The target is a peptidase inhibitor family I36 protein.

Target sequence: MRKHVLGTLAGAGALAGVMITAPAAHAEPDPPGCPKGYFCAYSEPDQRGTLLMKTAGDWSGEIHSVGSVFNNGYVFPGADHIDLSYGYTTSVRHICLHYNPGPGQYKANIIYATIGTVKWRGEC

Starting nanobody, numbered sequentially along the chain: QLQLVESGGGLVQAGGSMRLSCAASRNEIFYIHGWHRQAPGKQRELVAKIQIEVKNYADSVKGRFTISRDNTKNTVYLQMNSLKVEDTAVYYCAANPFRTGEVYWGQGTQVTVSS

Predicted structure:
Amino acid sequence: MRKHVLGTLAGAGALAGVMITAPAAHAEPDPPGCPKGYFCAYSEPDQRGTLLMKTAGDWSGEIHSVGSVFNNGYVFPGADHIDLSYGYTTSVRHICLHYNPGPGQYKANIIYATIGTVKWRGEC
Amino acid sequence: QLQLVESGGGLVQAGGSMRLSCAASRNEIFYIHGWHRQAPGKQRELVAKIQIEVKNYADSVKGRFTISRDNTKNTVYLQMNSLKVEDTAVYYCAANPFRTGEVYWGQGTQVTVSS
């Protein structure tokens, strides 16, 4: 038989913060058709369905019926976050997306919206 | 140990042109290359980047500056035309050779535009 309890080896503050350093957020695997370096849009929520567009640069136009988006950009100060404009008929919304893996929001379900612009920027 | 080495800076008259170069000390594949600048009393700001094959520029330099990359020489260039006094700054080369890794910075090269 074995042991009782495996102590949760919660780092005490005495260690130079090793246990305080939560595991670095790891990039989640590339979504289907969205290699690192791209912002991608999908027809269904949660990066499902058809890849409707991907871009490594600023983009403007109209992509209809978008279910979800994902920022898989590289770390690069001033150009690794996304200002996304999207909306329905007469309403336009804006969201700023961090790059995968965060810590900020780097993906979103936007439920059949139209994307108008994708602009690479610095911090949100 | 990877190093980025800038060259080509110096003094130039307004309206002139200058080309900066950034060579990597090792042959590495970089996911993204770019240039930042820091003018006196200002924060460092993005000037231009190449991400994959896509170029992006700060609004203040669009139409005047061109970034390009020669993968066979592991070198990135910034062609600066129609220079203005406000382009005076230290210019830093930057690159990210890893999917999730750090950005590497050069030591900077001074560009001074005189009127």
């Amino acid at each position: 038989m074995r042991k009782h309890v495996l102590g949760t080896l919660a780092g005490a503050g005495a260690l130079a913060g090793v246990m305080i350093t939560a595991p670095a957020a790891h990039a989640e695997p590339d979504p289907p058709g969205c290699p690192k370096g791209y912002f991608c849009a999908y027809s269904e929520p949660d990066q499902r369905g058809t890849l409707l567009m991907k871009t490594a640069g600023d983009w403007s136009g109209e992509i209809h019926s978008v279910g979800s988006v994902f920022n898989n950009g590289y770390v690069f100060p001033g150009a690794d976050h996304i200002d996304l404009s999207y909306g329905y008929t007469t309403s336009v919304r804006h969201i700023c997306l961090h790059y995968n893996p965060g810590p900020g929001q780097y993906k979103a379900n936007i439920i059949y919206a139209t994307i108008g612009t994708v602009k690479w920027r610095g911090e949100c | 140990q990877l190093q980025l080495v800038e060259s080509g800076g110096g003094l130039v008259q307004a309206g002139g042109s200058m080309r900066l170069s950034c060579a990597a000390s090792r042959n590495e594949i970089f996911y993204i290359h770019g240039w930042h600048r820091q003018a006196p009393g200002k924060q460092r700001e993005l000037v231009a980047k190449i991400q994959i094959e896509v170029k992006n520029y700060a609004d203040s330099v669009k139409g005047r500056f061109t970034i390009s990359r020669d993968n066979t020489k592991n070198t990135v260039y910034l062609q600066m035309n129609s220079l203005k006094v406000e382009d005076t700054a230290v210019y830093y080369c930057a690159a990210n050779p890893f999917r999730t890794g750090e950005v590497y910075w050069g030591q900077g090269t001074q560009v001074t535009v005189s009127s």

All structures and effects on binding described here come from a prediction model, not from laboratory measurement.

The first trial makes two substitutions in the binder, Y31->E in CDR1 and N96->L in CDR3. Y31 rests against target Y74, and N96 hydrogen-bonds to the backbone of target V75. Predicted affinity increases, and the variant becomes the incumbent, the design on which further substitutions are made. Both new side chains lie against target Y74, and E31 also hydrogen-bonds to it. A better fit around this tyrosine may outweigh the contacts lost, including a salt bridge from binder R99 to target D30, though neither substitution can be credited alone.

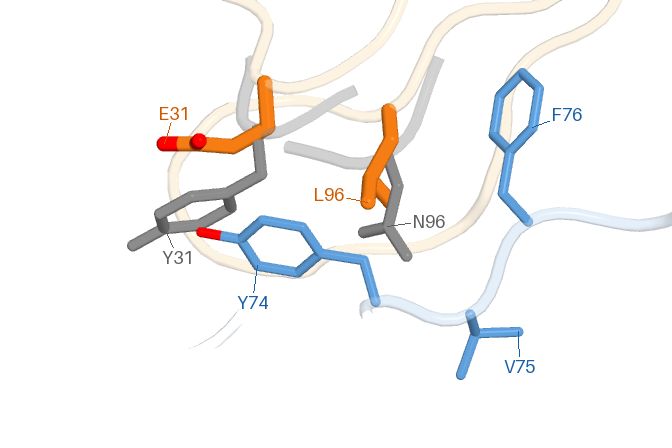
Y31->E and N96->L beside target Y74, V75 and F76, with old side chains in gray, new ones in orange and target residues in blue. Only one of the repeated predictions is pictured each time, with dashes for its possible hydrogen bonds; the description keeps to bonds found in a majority of the models.

The second trial pairs N56->D in CDR2 with V103->T in CDR3. N56 hydrogen-bonds to the backbone of target D58, while V103 touches target F76. Predicted affinity is about level, so the incumbent stays. D56 keeps the hydrogen bond and touches target G57, but brings its negative charge near that of target D58. T103 meets target F76 and P77. Gains in contact may be offsetting the repulsion.

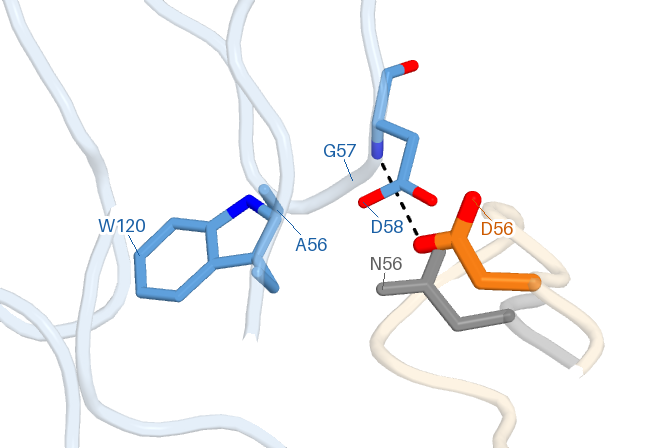
N56->D with target A56, G57, D58 and W120.

Next come K49->S in CDR2 and L96->I. K49 lies along target F76 and A79 and hydrogen-bonds to the latter's backbone, and L96 leans on target Y74. By the model, this variant is far less likely to bind, and it is dropped. No reliable binding pose emerges. Serine is probably too short to replace the lysine's contacts, but the altered branching at position 96 could also contribute.

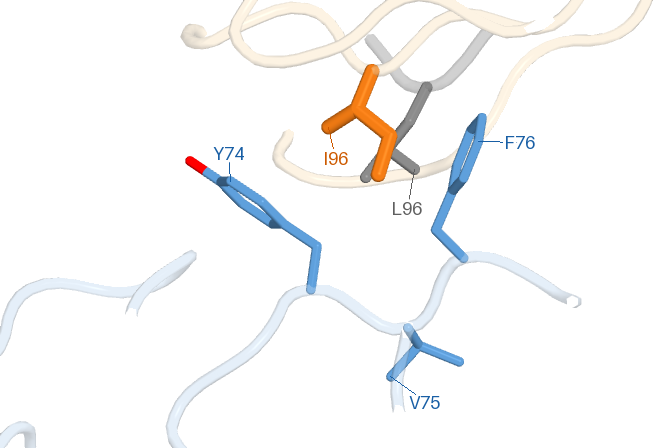
L96->I with target Y74, V75 and F76.

The fourth trial, I52->Y, enlarges a CDR2 residue that only grazes target Y38. The variant matches the incumbent in silico and is not adopted. The new tyrosine does settle against target Y38, but bringing the two aromatic residues together appears to add little.

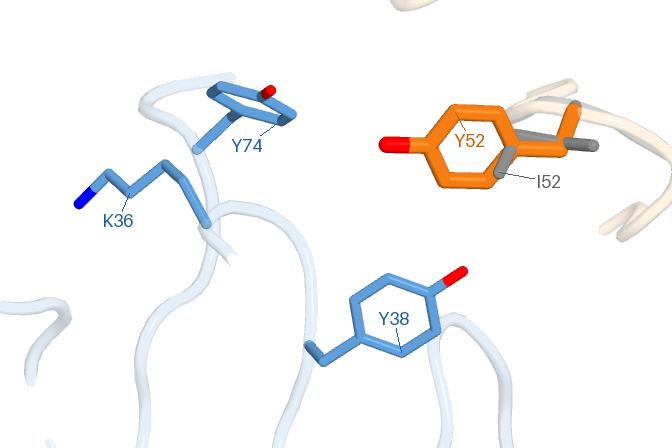
I52->Y with target K36, Y38 and Y74.

L96->Y and T100->N are then tried together in CDR3, where L96 contacts target Y74 and T100 has no lasting partner on the target. Predicted affinity decreases sharply, and the incumbent stands. The model cannot place the variant with confidence. An aromatic ring may be too large for the space leucine fills, although an effect of N100 on the loop cannot be excluded.

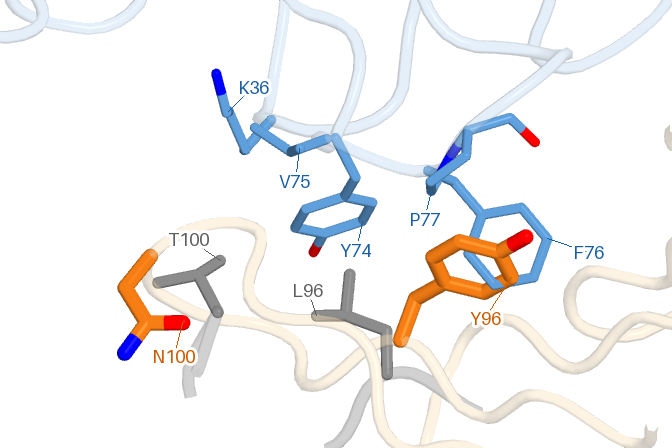
L96->Y and T100->N overlaid on the earlier design's pose, with target K36, Y74, V75, F76 and P77.

The sixth trial combines H33->M in CDR1 with F98->G in CDR3. H33 merely brushes target F76, and F98 makes no consistent target contact. The modelled interface improves, and both substitutions are carried forward. Neither new residue touches the target more than its predecessor did. Elsewhere, however, binder L46 regains target F76, binder Q51 settles against target G37, and binder R99 recovers its salt bridge to target D30. The benefit seems indirect, perhaps arising from a change in how the loops sit.

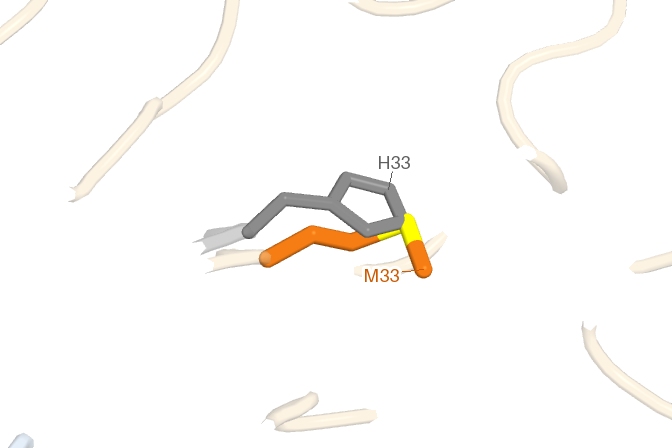
H33->M, with no target residue near enough to be drawn.

G34->F and R99->K follow. G34, in CDR1, sits just within reach of target F76, while R99, in CDR3, pairs with target D30 and lies against target K36. The combination is expected to hurt binding severely and is discarded. With no dependable pose, the cause can only be inferred. Lysine preserves the positive charge, so suspicion falls mainly on placing a large ring where there was no side chain.

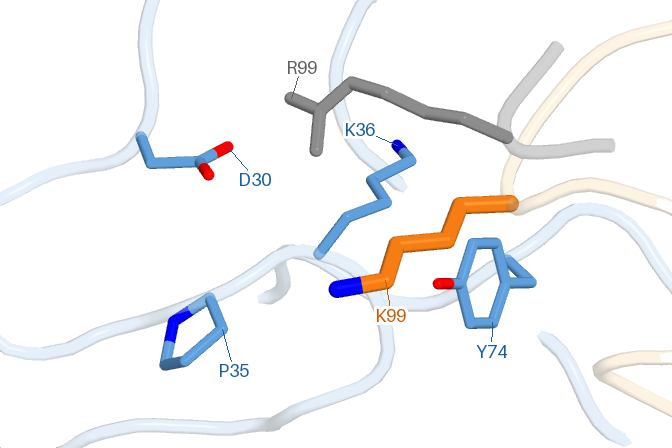
R99->K overlaid on the earlier design's pose, with target D30, P35, K36 and Y74.

The eighth trial makes A94->S and L96->I, at CDR3 residues that touch target F76 and Y74 respectively. The variant underperforms in silico and is set aside. S94 still meets target F76, and I96 touches both rings, so lost contacts are not the explanation. A hydroxyl may be unwelcome against phenylalanine, or isoleucine may fit less comfortably than leucine. Because I96 permits a defined pose here, K49->S becomes the likelier cause of the third trial's result.

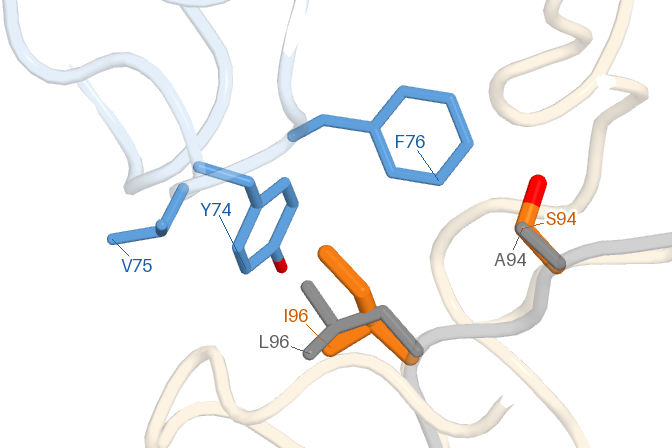
A94->S and L96->I with target Y74, V75 and F76.

V54->T puts a hydroxyl in place of a methyl group on a CDR2 residue that rests on target A56. Predicted affinity is essentially unchanged, and valine is retained. Threonine makes the same contact, suggesting that this spot accepts some polarity in a side chain of similar shape.

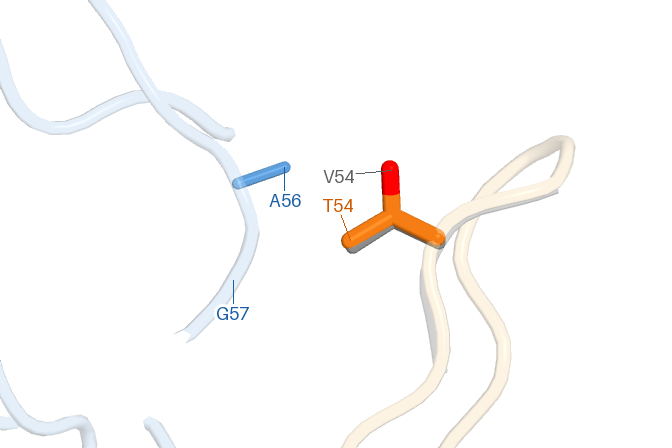
V54->T with target A56 and G57.

The tenth trial is Q51->F in CDR2. The glutamine hydrogen-bonds to the backbone of target G37 and lies against both that residue and target Y74. The variant outperforms the incumbent in silico and replaces it. F51 gives up the hydrogen bond but spans target G37, Y38, A56 and Y74, while binder L96 gains contact with target V75. This patch of small residues and tyrosines apparently suits a broad nonpolar ring better than a flexible amide.

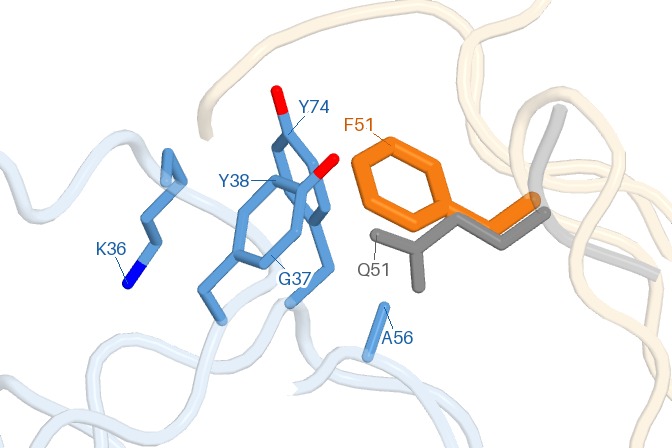
Q51->F with target K36, G37, Y38, A56 and Y74.

With F51 in place, the neighboring substitution I52->Y is tried again, the isoleucine still only skimming target Y38. The variant is about as likely to bind, by the model, and I52 stays. This time the tyrosine also makes only glancing contact, as might be expected at the rim of an interface.

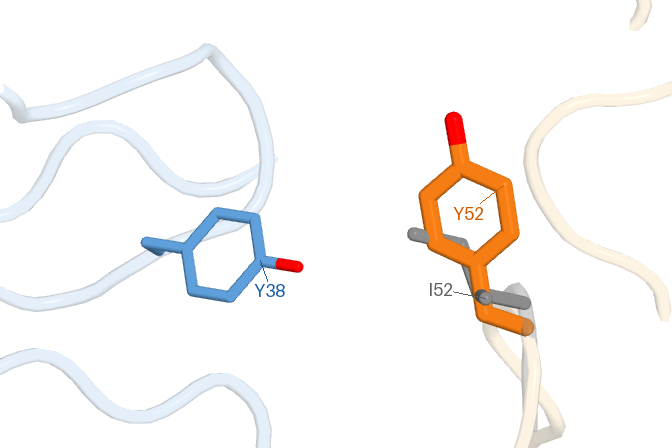
I52->Y with target Y38.

The twelfth trial joins E31->M with R99->Y. E31 touches and hydrogen-bonds to target Y74, and R99 bridges to target D30 while lying against target K36 and Y74. The modelled interface deteriorates, so neither is kept. M31 stays on the tyrosine without the hydrogen bond, and Y99 finds no stable contact with the target. Losing the arginine's charge pair and packing is a plausible cause, though the two substitutions are not separated.

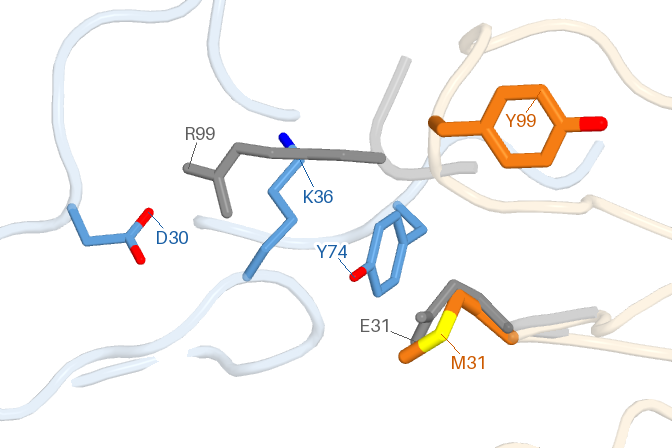
E31->M and R99->Y with target D30, K36 and Y74.

I52->Y is next coupled with A95->V in CDR3. The existing residues make only marginal contact, I52 with target Y38 and A95 with target F76. Predicted affinity holds steady, and the incumbent remains. Y52 is still at the fringe of target Y38, and V95 has no persistent target contact, so neither position seems to bear much of the interface.

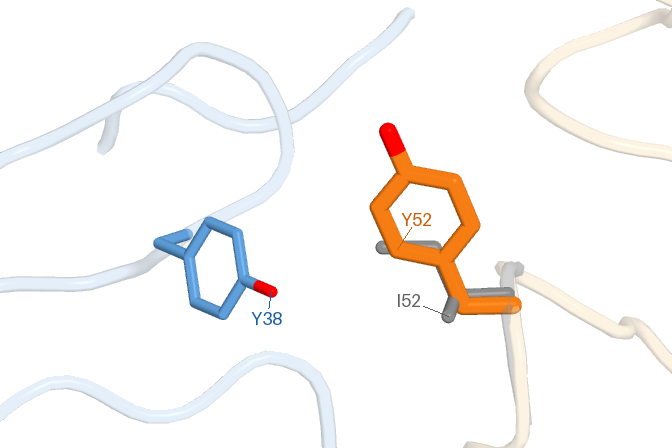
I52->Y beside target Y38.

The fourteenth trial, K49->Y, replaces the lysine that lies on target F76 and hydrogen-bonds to the backbone of target A79. Predicted affinity decreases steeply, and the lysine is kept. Y49 touches target F76 and A79, but its hydrogen bond goes to the backbone of target A56, and binder L96 loses target V75. Together with the serine variant, this suggests that the site favors a long, flexible side chain whose amine can reach the target A79 backbone.

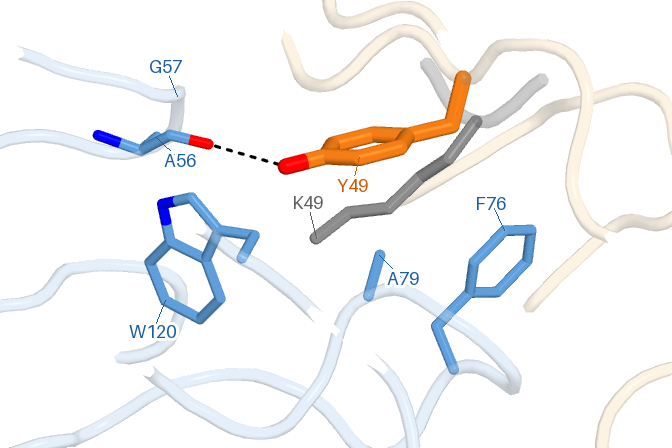
K49->Y with target A56, G57, F76, A79 and W120.

V103->I adds one carbon to a side chain that touches target F76. The substitution is expected to help, and it enters the incumbent. I103 extends across target V75, F76 and P77. Fuller coverage of this hydrophobic stretch probably outweighs two losses at target Y74, the hydrogen bond from binder E31 and the contact from binder R99.

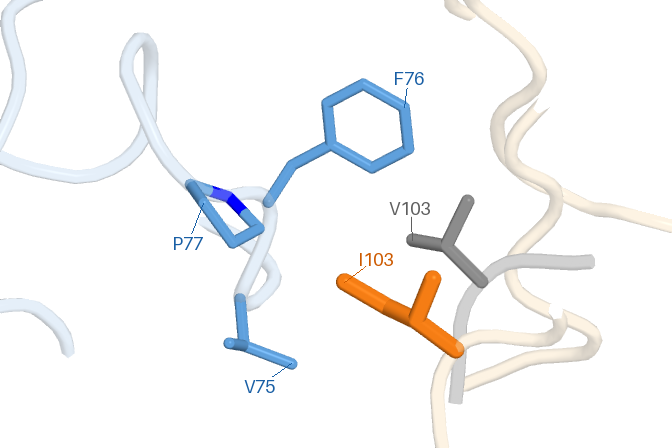
V103->I with target V75, F76 and P77.

The sixteenth trial makes I32->L and G34->V in CDR1. I32 contacts both target Y74 and F76, whereas G34 scarcely reaches the latter. The model rates the variant much less likely to bind, and it is rejected. It yields no trustworthy pose, as in the earlier trial that put phenylalanine at position 34. There may be little room for a side chain there, but each test includes a second substitution, and reshaping I32 could matter as well.

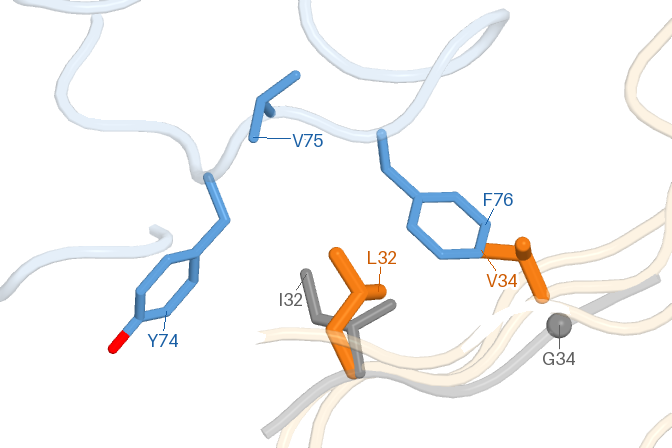
I32->L and G34->V overlaid on the earlier design's pose, with target Y74, V75 and F76.

E31->D keeps the charge but shortens a side chain that now rests on target Y74 without a hydrogen bond. The variant underperforms in silico, leaving glutamate in place. D31 touches the tyrosine and restores the hydrogen bond, and binder K49 and R99 gain contacts, but binder I103 loses target V75. The shorter reach may shift the binder at the expense of hydrophobic packing.

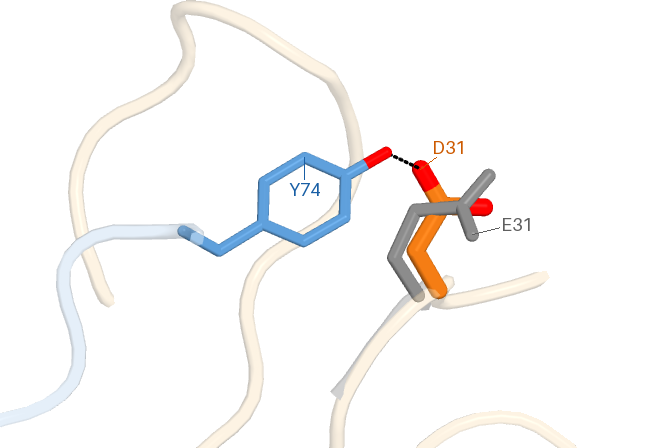
E31->D with target Y74.

The eighteenth trial makes N56->D alone, at a residue that now only lightly touches target D58 and W120. The modelled interface deteriorates greatly, and the asparagine stays. D56 places its carboxylate near that of target D58, and binder I103 again loses target V75. Charge repulsion is the likely reason. In the second trial the same substitution comes with a backbone hydrogen bond, added packing and a partner substitution, any of which may mask its cost.

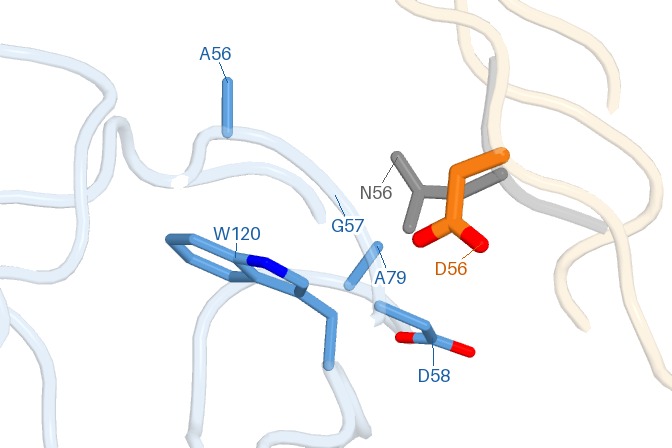
N56->D with target A56, G57, D58, A79 and W120.

The best design overall is the incumbent from the fifteenth trial, carrying Y31->E, H33->M, Q51->F, N96->L, F98->G and V103->I. By the model it is far more likely to bind than the starting nanobody, and its interface is predicted with confidence.

Final sequence: QLQLVESGGGLVQAGGSMRLSCAASRNEIFEIMGWHRQAPGKQRELVAKIFIEVKNYADSVKGRFTISRDNTKNTVYLQMNSLKVEDTAVYYCAALPGRTGEIYWGQGTQVTVSS

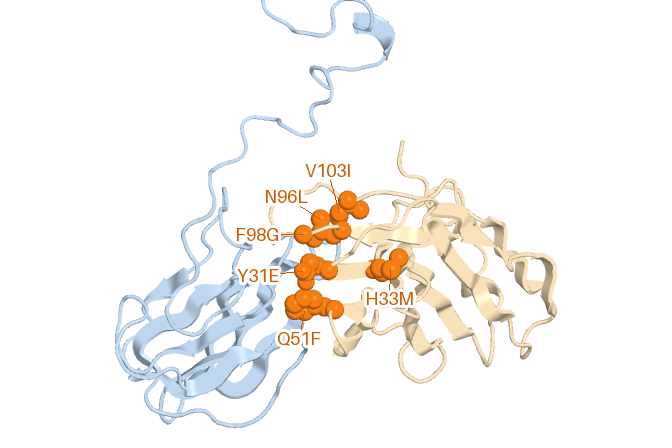
The whole final complex, with the target in pale blue, the binder in pale orange and side chains that differ from the start as orange spheres.

The predictions favor a binder that surrounds the target loop from Y74 to A79 with closely fitted, mostly nonpolar side chains. Binder I32, L46, A94, L96 and I103 supply this packing, with glutamate preferred to aspartate at position 31, while a phenylalanine at 51 links target Y74 to the patch formed by target G37, Y38 and A56. Binder H36 and K49 both lie on target F76 and hydrogen-bond to the loop's backbone. Around this center, binder R99 pairs with target D30, and the untested framework residues D59 and K62 pair with target K119 and D58 respectively. Binder M33 and G98 are favored as a pair despite making little direct contact, and positions 52, 54 and 95 tolerate the substitutions tried without gain.

The predictions most clearly disfavor replacing binder K49 or putting an acid at position 56, next to target D58. Paired substitutions also caution against bulk at 34, a polar group at 94, an aromatic or beta-branched residue at 96 and loss of the arginine at 99. Across these variants, well-fitted hydrophobic contact tends to do more for predicted affinity than keeping every hydrogen bond.